# Nanobody mutations against a putative Shewanella outer membrane protein

The target is a putative outer membrane protein from Shewanella: MKKLSIVALAVLSLTASAYASAETDRVGAYVGGQIGAFSADVEGDSESGQSYGAYGGYNFNEWFGLEGTIYLTNDFVDNEYASVNAASFSVAPKFTLVLNDTFSLYGKIGLASVAVVTDTFIRDVDYQGFGLTVGAGVNAAVTDKLNIRLGYDFTSAELDSDDFGAQDIDMDLSNVTLGMHYQF

The starting nanobody, numbered sequentially along the chain: QVQLVESGGGSVQAGGSLRLSCAASGNTRSIGGVGWFRQAPGKEREGVAALNLEGGSTYYADSVKGRFTVSLDNAKNTVYLQMNSLKPEDTALYYCAAELALEYQRNIKHAGDYYWGQGTQVTVSA

This is the structural model for those sequences.
């Protein structure tokens, strides 16, 4: 298909750009930003929105590191009398498989803290909780310091409201992200 | 299902008082909060007062604060709006609206999807 050919050309272009970076070492600290296509699922009903965040961590060697991620969403529910948005903070061990001097694959598994803010005219209700997060993606070393990555994060969280001893709400968060980070 | 019926509207001179009632029927246990809204001719509908039944907190718009009071008669499943020191600017069609309680709300995306009454007219003459 022509789309596969376009992707192959894009990969070749990134590989050529990173050729001068063949000796770069990704051990150490890194920090970056990300944007994403966000989806929240509550009891089988889902809503979609946009996310904006930052991530950073430390690679102890070429295959193992620890990463922290924070992201916020837009008002993915927004109507005349209410708005709903979310935030997530996570810490995850990260495992990397280096493919060549440019590309690597990563997986991560860790814990997330999730907050959902609802604001209505009649009342404000905040939900908070914790969950398990997993992620995977592809990293491209564009220069000896600069990296671009395409990732997917999934978080399954149990949320509770502070206003009452209310029932827990199970929420699944999906986030397809495009990130850029600087490797120190 | 929840149904709301407003009553108590009418005409009064400036400085007077009225008490609106919002009687709830149907699955009233599902109601977590009640709000009062109003719409004057040619204007958008605006929130006036709210009562969070799960926490007991109240809210009042700045234009009515100190003059209006919201209260609940749980035995009658009725929320009241006591309107004192009425002004001609308070002339509007007044609605009550119900929001579901947390234990009956299974989807956050329906926040702000209220059950509405039919409205009751309040007219304040100078």
């Amino acid at each position: 298909m022509k789309k596969l050919s376009i992707v192959a050309l894009a990969v070749l272009s990134l590989t050529a750009s990173a050729y001068a970076s063949a000796e770069t070492d990704r051990v150490g600290a890194y920090v970056g930003g990300q944007i994403g296509a966000f989806s929240a699922d509550v009891e089988g009903d889902s809503e979609s929105g946009q996310s904006y965040g930052a991530y950073g961590g430390y690679n102890f060697n070429e295959w193992f590191g620890l990463e922290g991620t924070i992201y916020l969403t837009n008002d993915f529910v927004d109507n005349e009398y209410a708005s709903v948005n979310a935030a997530s903070f996570s810490v995850a061990p990260k495992f990397t498989l280096v493919l060549n001097d440019t590309f690597s694959l990563y997986g991560k598994i860790g814990l997330a803290s999730v907050a959902v803010v609802t604001d209505t005219f009649i009342r404000d209700v905040d939900y908070q909780g914790f969950g398990l997060t997993v992620g995977a993606g592809v990293n491209a070393a564009v220069t000896d310091k600069l990296n671009i990555r395409l990732g997917y994060d999934f978080t399954s969280a149990e949320l509770d409201s502070d206003d009452f001893g209310a029932q827990d709400i199970d929420m699944d968060l999906s986030n397809v992200t495009l990130g850029m980070h600087y490797q120190f | 299902q929840v149904q709301l019926v407003e009553s108590g509207g009418g005409s009064v001179q400036a400085g007077g008082s009225l008490r609106l009632s919002c009687a709830a029927s149907g699955n009233t246990r599902s109601i977590g909060g009640v709000g009062w809204f109003r719409q004057a001719p040619g204007k958008e509908r605006e929130g006036v007062a709210a009562l969070n039944l799960e926490g007991g907190s109240t809210y009042y718009a700045d234009s009515v604060k100190g003059r209006f009071t919201v209260s609940l008669d749980n035995a009658k499943n009725t929320v009241y709006l006591q309107m004192n020191s009425l002004k001609p600017e308070d002339t509007a069609l007044y609605y009550c609206a119900a929001e579901l309680a947390l234990e009956y709300q299974r989807n956050i995306k329906h926040a702000g999807d209220y059950y509405w009454g039919q409205g009751t007219q309040v007219t304040v003459s100078a």

All structures and changes in binding described here are computed predictions, not measurements.

## I108V and G112R

With I108V and G112R in CDR3, the modelled interaction gets weaker. In the parent sequence, I108 rests against the target's hydrophobic V84 and M171, while G112 only grazes target N79, Y81, A82 and T120. Valine may reach less well and arginine may crowd the surface, but the variant has no reliable pose to check either idea.

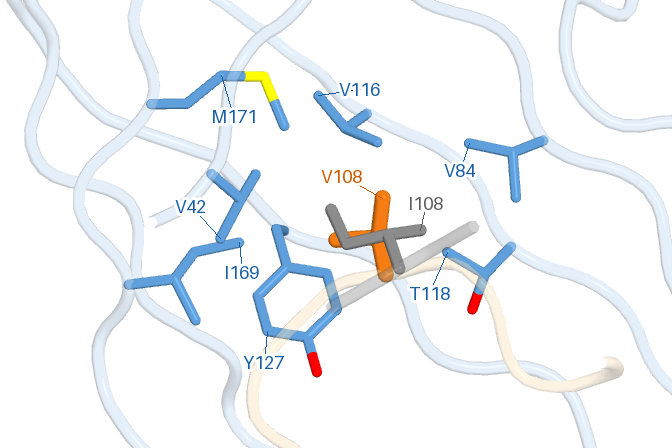
I108V near target V84 and M171, with the old side chain gray, the new one orange and target residues blue. Only one of the repeated predictions is pictured each time, with dashes for its possible hydrogen bonds; the description keeps to bonds found in a majority of the models.

## L102P

The predicted effect of L102P in CDR3 is neutral. Leucine lies against target Y127, whereas proline meets R123, V125, S161 and F164. One set of contacts seems to substitute for the other, and the parent sequence is unchanged.

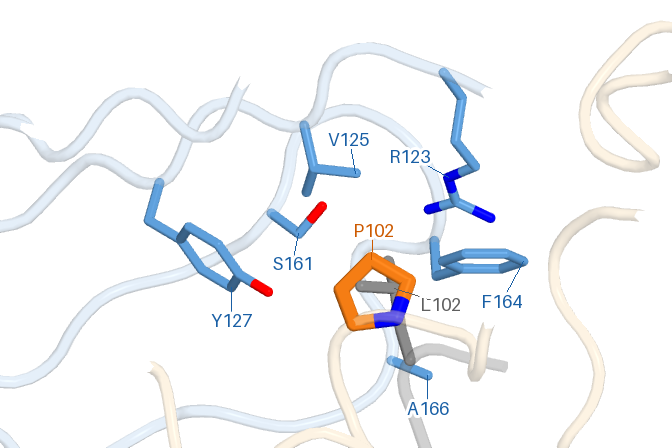
L102P with target R123, V125, Y127, S161 and F164.

## D113H

D113H, also in CDR3, weakens the modelled interaction. The aspartate hardly reaches target N79, and the histidine variant cannot be placed with confidence. The contacts don't explain the loss, so D113 stays without a clear account of its role.

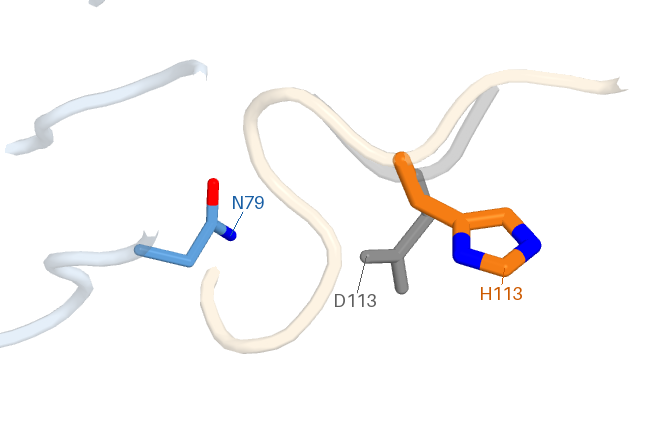
D113H near target N79, with the variant laid onto the earlier design's pose.

## G55W and E99S

Combining G55W in CDR2 with E99S in CDR3 has a negative predicted effect. G55 has no consistent target contact, but E99 hydrogen-bonds to target T120, packs against I122 and forms a salt bridge with R123. Serine is short and uncharged, so it cannot keep that bridge. This is a plausible cause, although the new pose is uncertain and the tryptophan could also contribute.

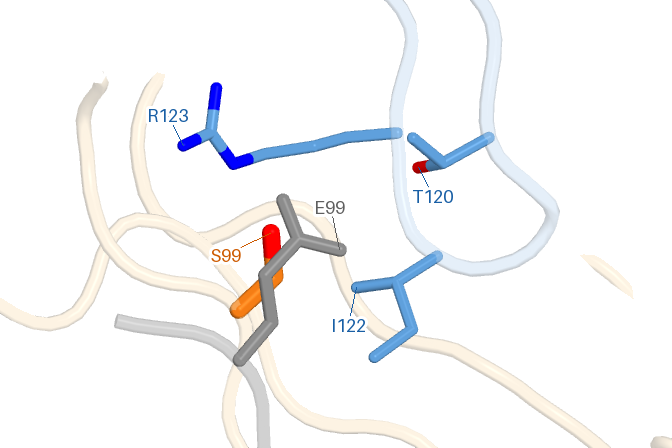
E99S with target T120, I122 and R123.

## A101S and K109L

The modelled interaction gets much stronger with the CDR3 mutations A101S and K109L. Position 101 just brushes target R123 as either residue. K109 lies against target D45 and E47 without a salt bridge, while leucine keeps those neighbours and adds A40, D41, V42, S46 and F76. Binder N107 also gains packing and a backbone hydrogen bond with target V42.

Despite its acidic residues, this patch appears to suit a hydrophobic side chain. The contacts point to leucine, though neither mutation is tested alone. Both enter the parent sequence.

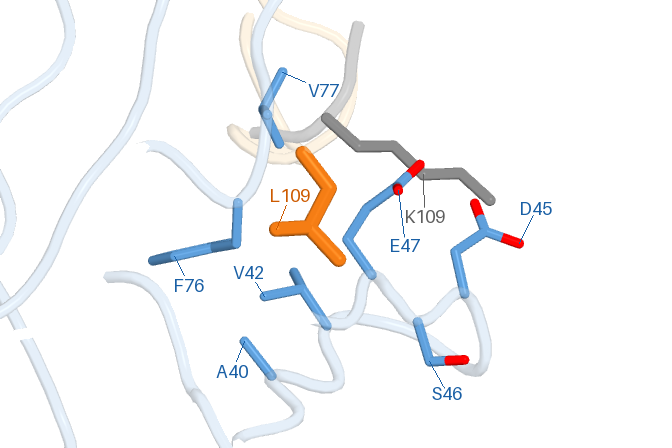
K109L among target A40, V42, D45, S46, E47, F76 and V77.

## G33S and G112L

For G33S in CDR1 with G112L in CDR3, the predicted effect is strongly negative. Both glycines are only marginally in contact, and their replacements do reach the target, S33 at I122 and L112 at A82. However, binder L109 loses target A40 and F76, and binder E99 loses I122. The added bulk may push more useful contacts apart.

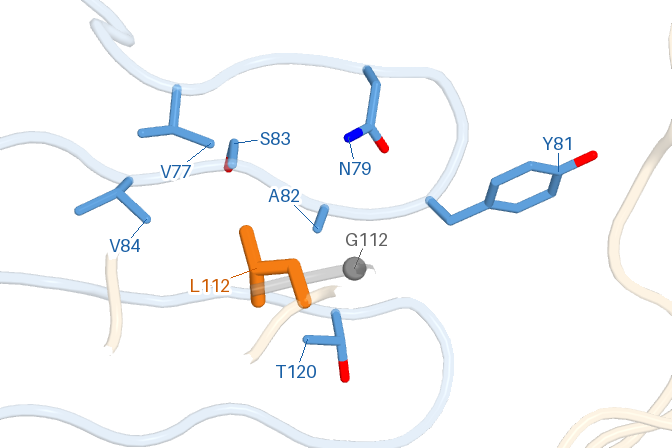
G112L with target V77, N79, Y81, A82, V84 and T120.

## G112N

G112N alone makes the modelled interaction weaker. Asparagine holds no stable target contact, not even glycine's light ones, and binder L109 loses target D45 and F76. A new salt bridge from framework R45 to target E80 does not compensate. Glycine probably permits a close approach or a backbone shape that CDR3 needs here.

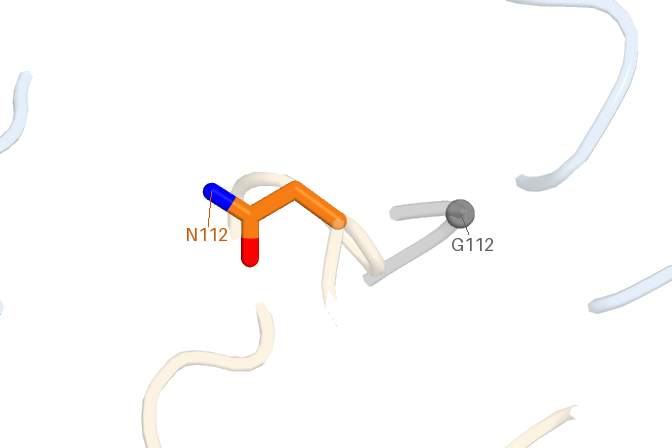
G112N, with the old binder laid onto the new pose and no target residue close enough to draw.

## N107Y and L109V

N107Y with L109V leaves the modelled interaction about the same. Tyrosine gives up asparagine's hydrogen bonds to target D45 and the V42 backbone, and lies against T118 and V125 instead. Valine retains only target V42 from leucine's patch. Meanwhile, binder Q105 picks up target E43 and the D168 backbone. The gains may offset the losses in this alternative CDR3 arrangement, which is not carried forward.

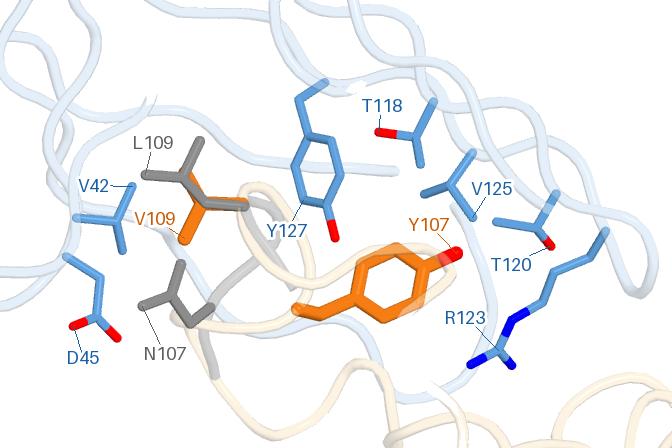
N107Y and L109V with target V42, D45, T118 and V125.

## L102V and Y114I

The CDR3 pair L102V and Y114I weakens the modelled interaction sharply. In the current parent sequence, L102 touches target R123, V125, D163 and A166, and the shorter valine keeps only R123 and A166. Isoleucine at 114 packs against target Y81 and F121, but has no hydroxyl to continue tyrosine's hydrogen bond to the F121 backbone. Binder Y59 also loses F121, and binder A111 its backbone bond to target N79. Either mutation could be responsible.

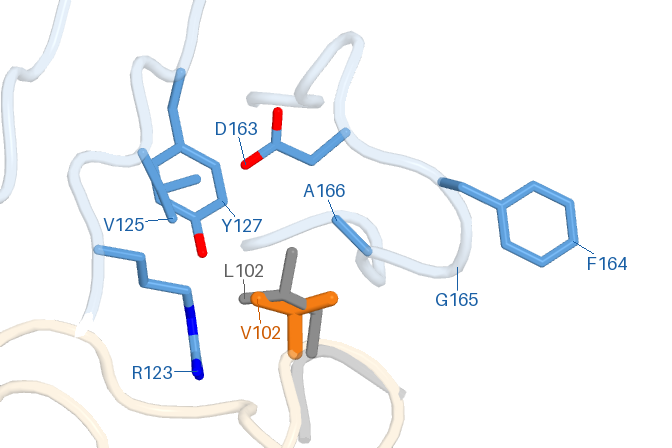
L102V with target R123, V125, D163 and A166.

## A111G and Y114E

A111G and Y114E together have a negative predicted effect. The backbone hydrogen bond from position 111 to target N79 disappears, leaving glycine in faint contact with A82 and T120. Glutamate at 114 still touches target Y81 but loses the bond to F121, and binder A50 and Y59 lose target I122 and F121, respectively. A charge probably suits this aromatic patch poorly, and glycine may also loosen the loop.

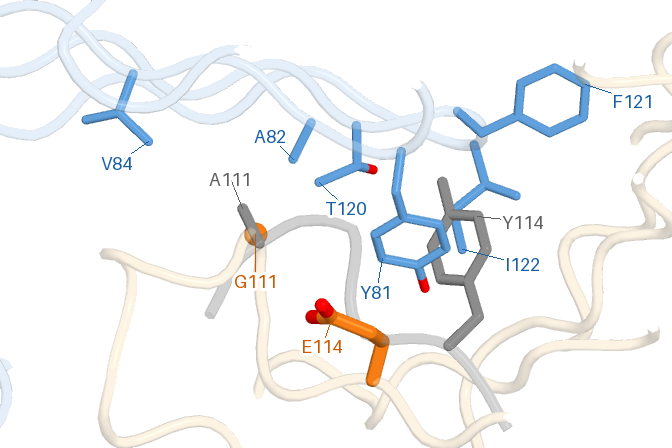
A111G and Y114E with target Y81, A82, T120, F121 and I122.

## G32D

The modelled interaction gets weaker with G32D in CDR1. Glycine only skims target R123, whereas aspartate packs against it and forms a salt bridge. At the same time, binder E54 loses its own bridge to that arginine, and binder L102 loses target D163. With E54 and E99 already serving R123, another acid seems to compete for it instead of adding anything.

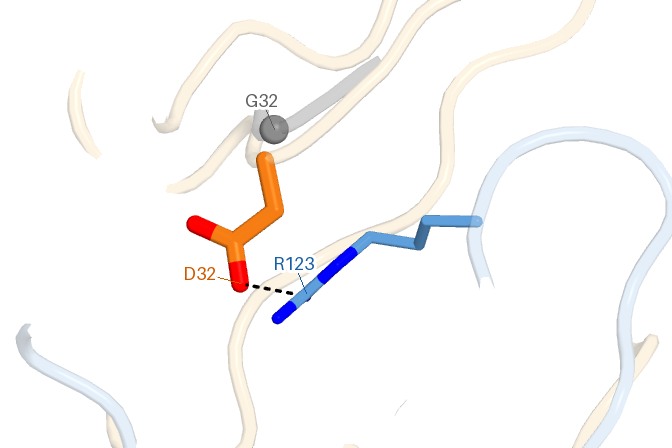
G32D beside target R123.

## N107D and L109S

N107D with L109S has a large negative predicted effect. Asparagine's amide can donate hydrogen bonds to target D45 and the V42 backbone, while aspartate cannot and puts a negative charge next to D45. Serine at 109 keeps only target E47, and binder H110 loses a hydrogen bond to D45. Charge repulsion and lost hydrophobic packing are both likely contributors.

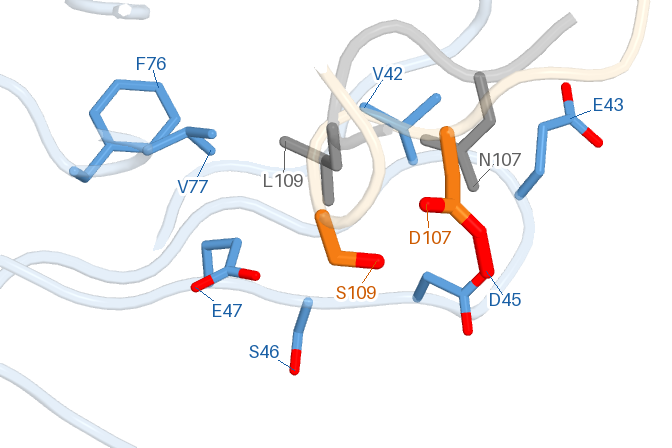
N107D and L109S with target V42, D45, E47 and F76.

## L102P on the A101S/K109L background

In this setting, L102P strengthens the modelled interaction and joins the parent sequence. Proline keeps target R123 and V125, and trades D163 and A166 for the aromatic F164. Binder R106 also gains hydrogen bonds to the backbone of target Q167 and D168.

Proline restricts the backbone and may hold CDR3 in a shape that offers R106 to the target. The same mutation is neutral in the starting design, so its value apparently depends on the rest of the loop.

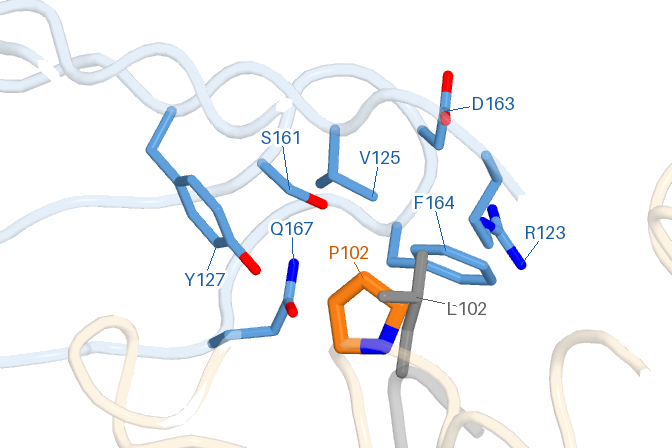
L102P with target R123, V125, D163, F164 and Q167.

## G35R

G35R in CDR1 makes the modelled interaction much weaker. Glycine sits at the edge of contact with target I122, and arginine reaches to Y81. Binder F37 loses target F121, A50 loses I122, and G32 loses a backbone hydrogen bond to R123. Although binder N52 makes new bonds to the backbone of target F121 and I122, the long, charged side chain seems to unseat that loop from its hydrophobic resting place.

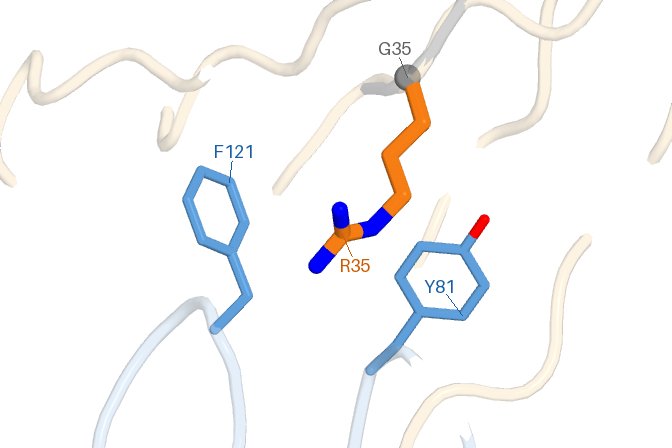
G35R with target Y81 and F121, the old binder laid onto the new pose.

## E103R and Y104V

The predicted effect of E103R with Y104V in CDR3 is positive. Glutamate barely reaches target Q167, whereas arginine packs against F164. Position 104 has no lasting target contact before or after, and binder N52 and P102 lose packing with target R123 and V125, respectively.

Arginine's flat guanidinium group suits an aromatic neighbour, and its charge may help near the target's acidic D163 and D168, though no new salt bridge appears. An indirect contribution from valine remains possible. Both mutations enter the parent sequence.

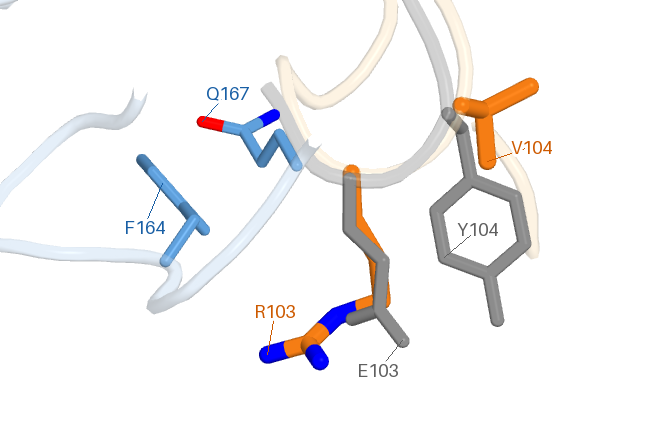
E103R and Y104V with target F164 and Q167.

## L109F and G112W

With L109F and G112W, the modelled interaction gets weaker. Phenylalanine covers nearly the same target patch as leucine, exchanging S46 for V77, and tryptophan packs against V77, A82 and V84. Yet binder R106 and Y114 lose their hydrogen bonds to the backbone of target Q167 and F121, respectively. The large rings may fill space at the cost of CDR3's fit elsewhere, consistent with the other replacements of G112.

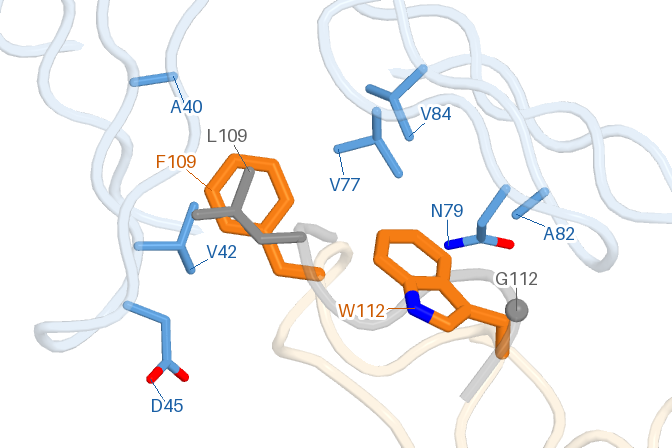
L109F and G112W with target A40, V42, D45, V77, A82 and V84.

## N107Q and L109I

The predicted effect is strongly negative for N107Q with L109I. Glutamine has the same amide as asparagine on a longer arm, but loses the hydrogen bonds to target V42 and D45. Isoleucine keeps target A40, V42, D45 and E47 while losing D41, S46 and F76, and binder I108 loses target M171. Both changes are chemically conservative, which suggests that length and branching matter here.

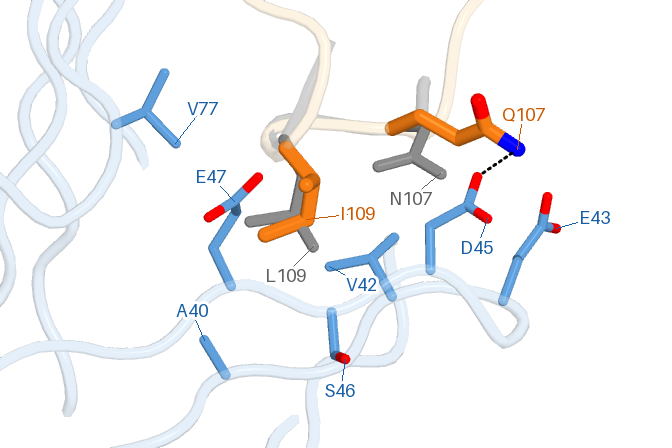
N107Q and L109I with target A40, V42, D45, S46 and E47.

## What the predictions favor for this target

The best design carries A101S, L102P, E103R, Y104V and K109L. Its modelled interaction is much stronger than the starting design's, and its interface is predicted with confidence.

Final sequence: QVQLVESGGGSVQAGGSLRLSCAASGNTRSIGGVGWFRQAPGKEREGVAALNLEGGSTYYADSVKGRFTVSLDNAKNTVYLQMNSLKPEDTALYYCAAELSPRVQRNILHAGDYYWGQGTQVTVSA

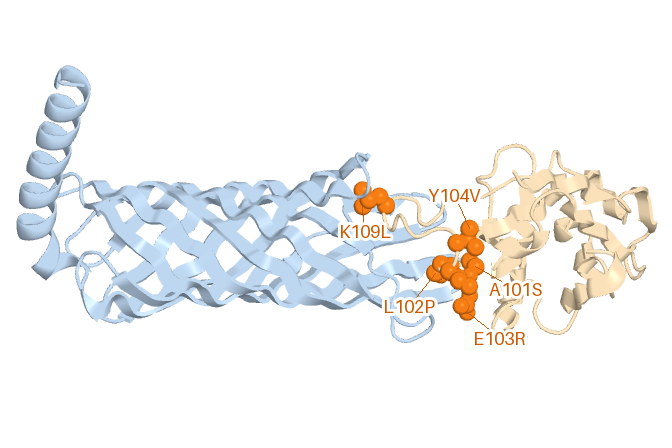
The final complex, with the target pale blue, the binder pale orange and side chains that differ from the start as orange spheres.

The predictions favor a hydrophobic and aromatic face around target Y81, F121 and I122, supplied by binder F37, A50, Y59, Y114 and W116. R45 adds a hydrogen bond to target Y81, and Y114 one to the F121 backbone. Target R123 is paired with the binder's acidic E54 and E99. Most of these binder positions are never varied, so their importance is inferred mainly from contacts.

In CDR3, the predictions favor leucine at 109 against the target patch around V42 and F76, with N107 donating hydrogen bonds beside it, although Y107 with V109 does about as well. Hydrophobic I108 covers target Y127, I169 and M171. With S101 and L109 in place, proline at 102 is favored, and it joins arginine at 103 against target F164 while R106 bonds to the Q167 backbone.

The changes to avoid are an extra acid at binder position 32 competing for R123, a bulky residue at 35, histidine at 113 and, probably, an acid at 107 facing target D45. Every variant that replaces G112 or Y114 is also predicted to bind more weakly, though most carry a second mutation. Here, a new contact often comes at the expense of existing ones.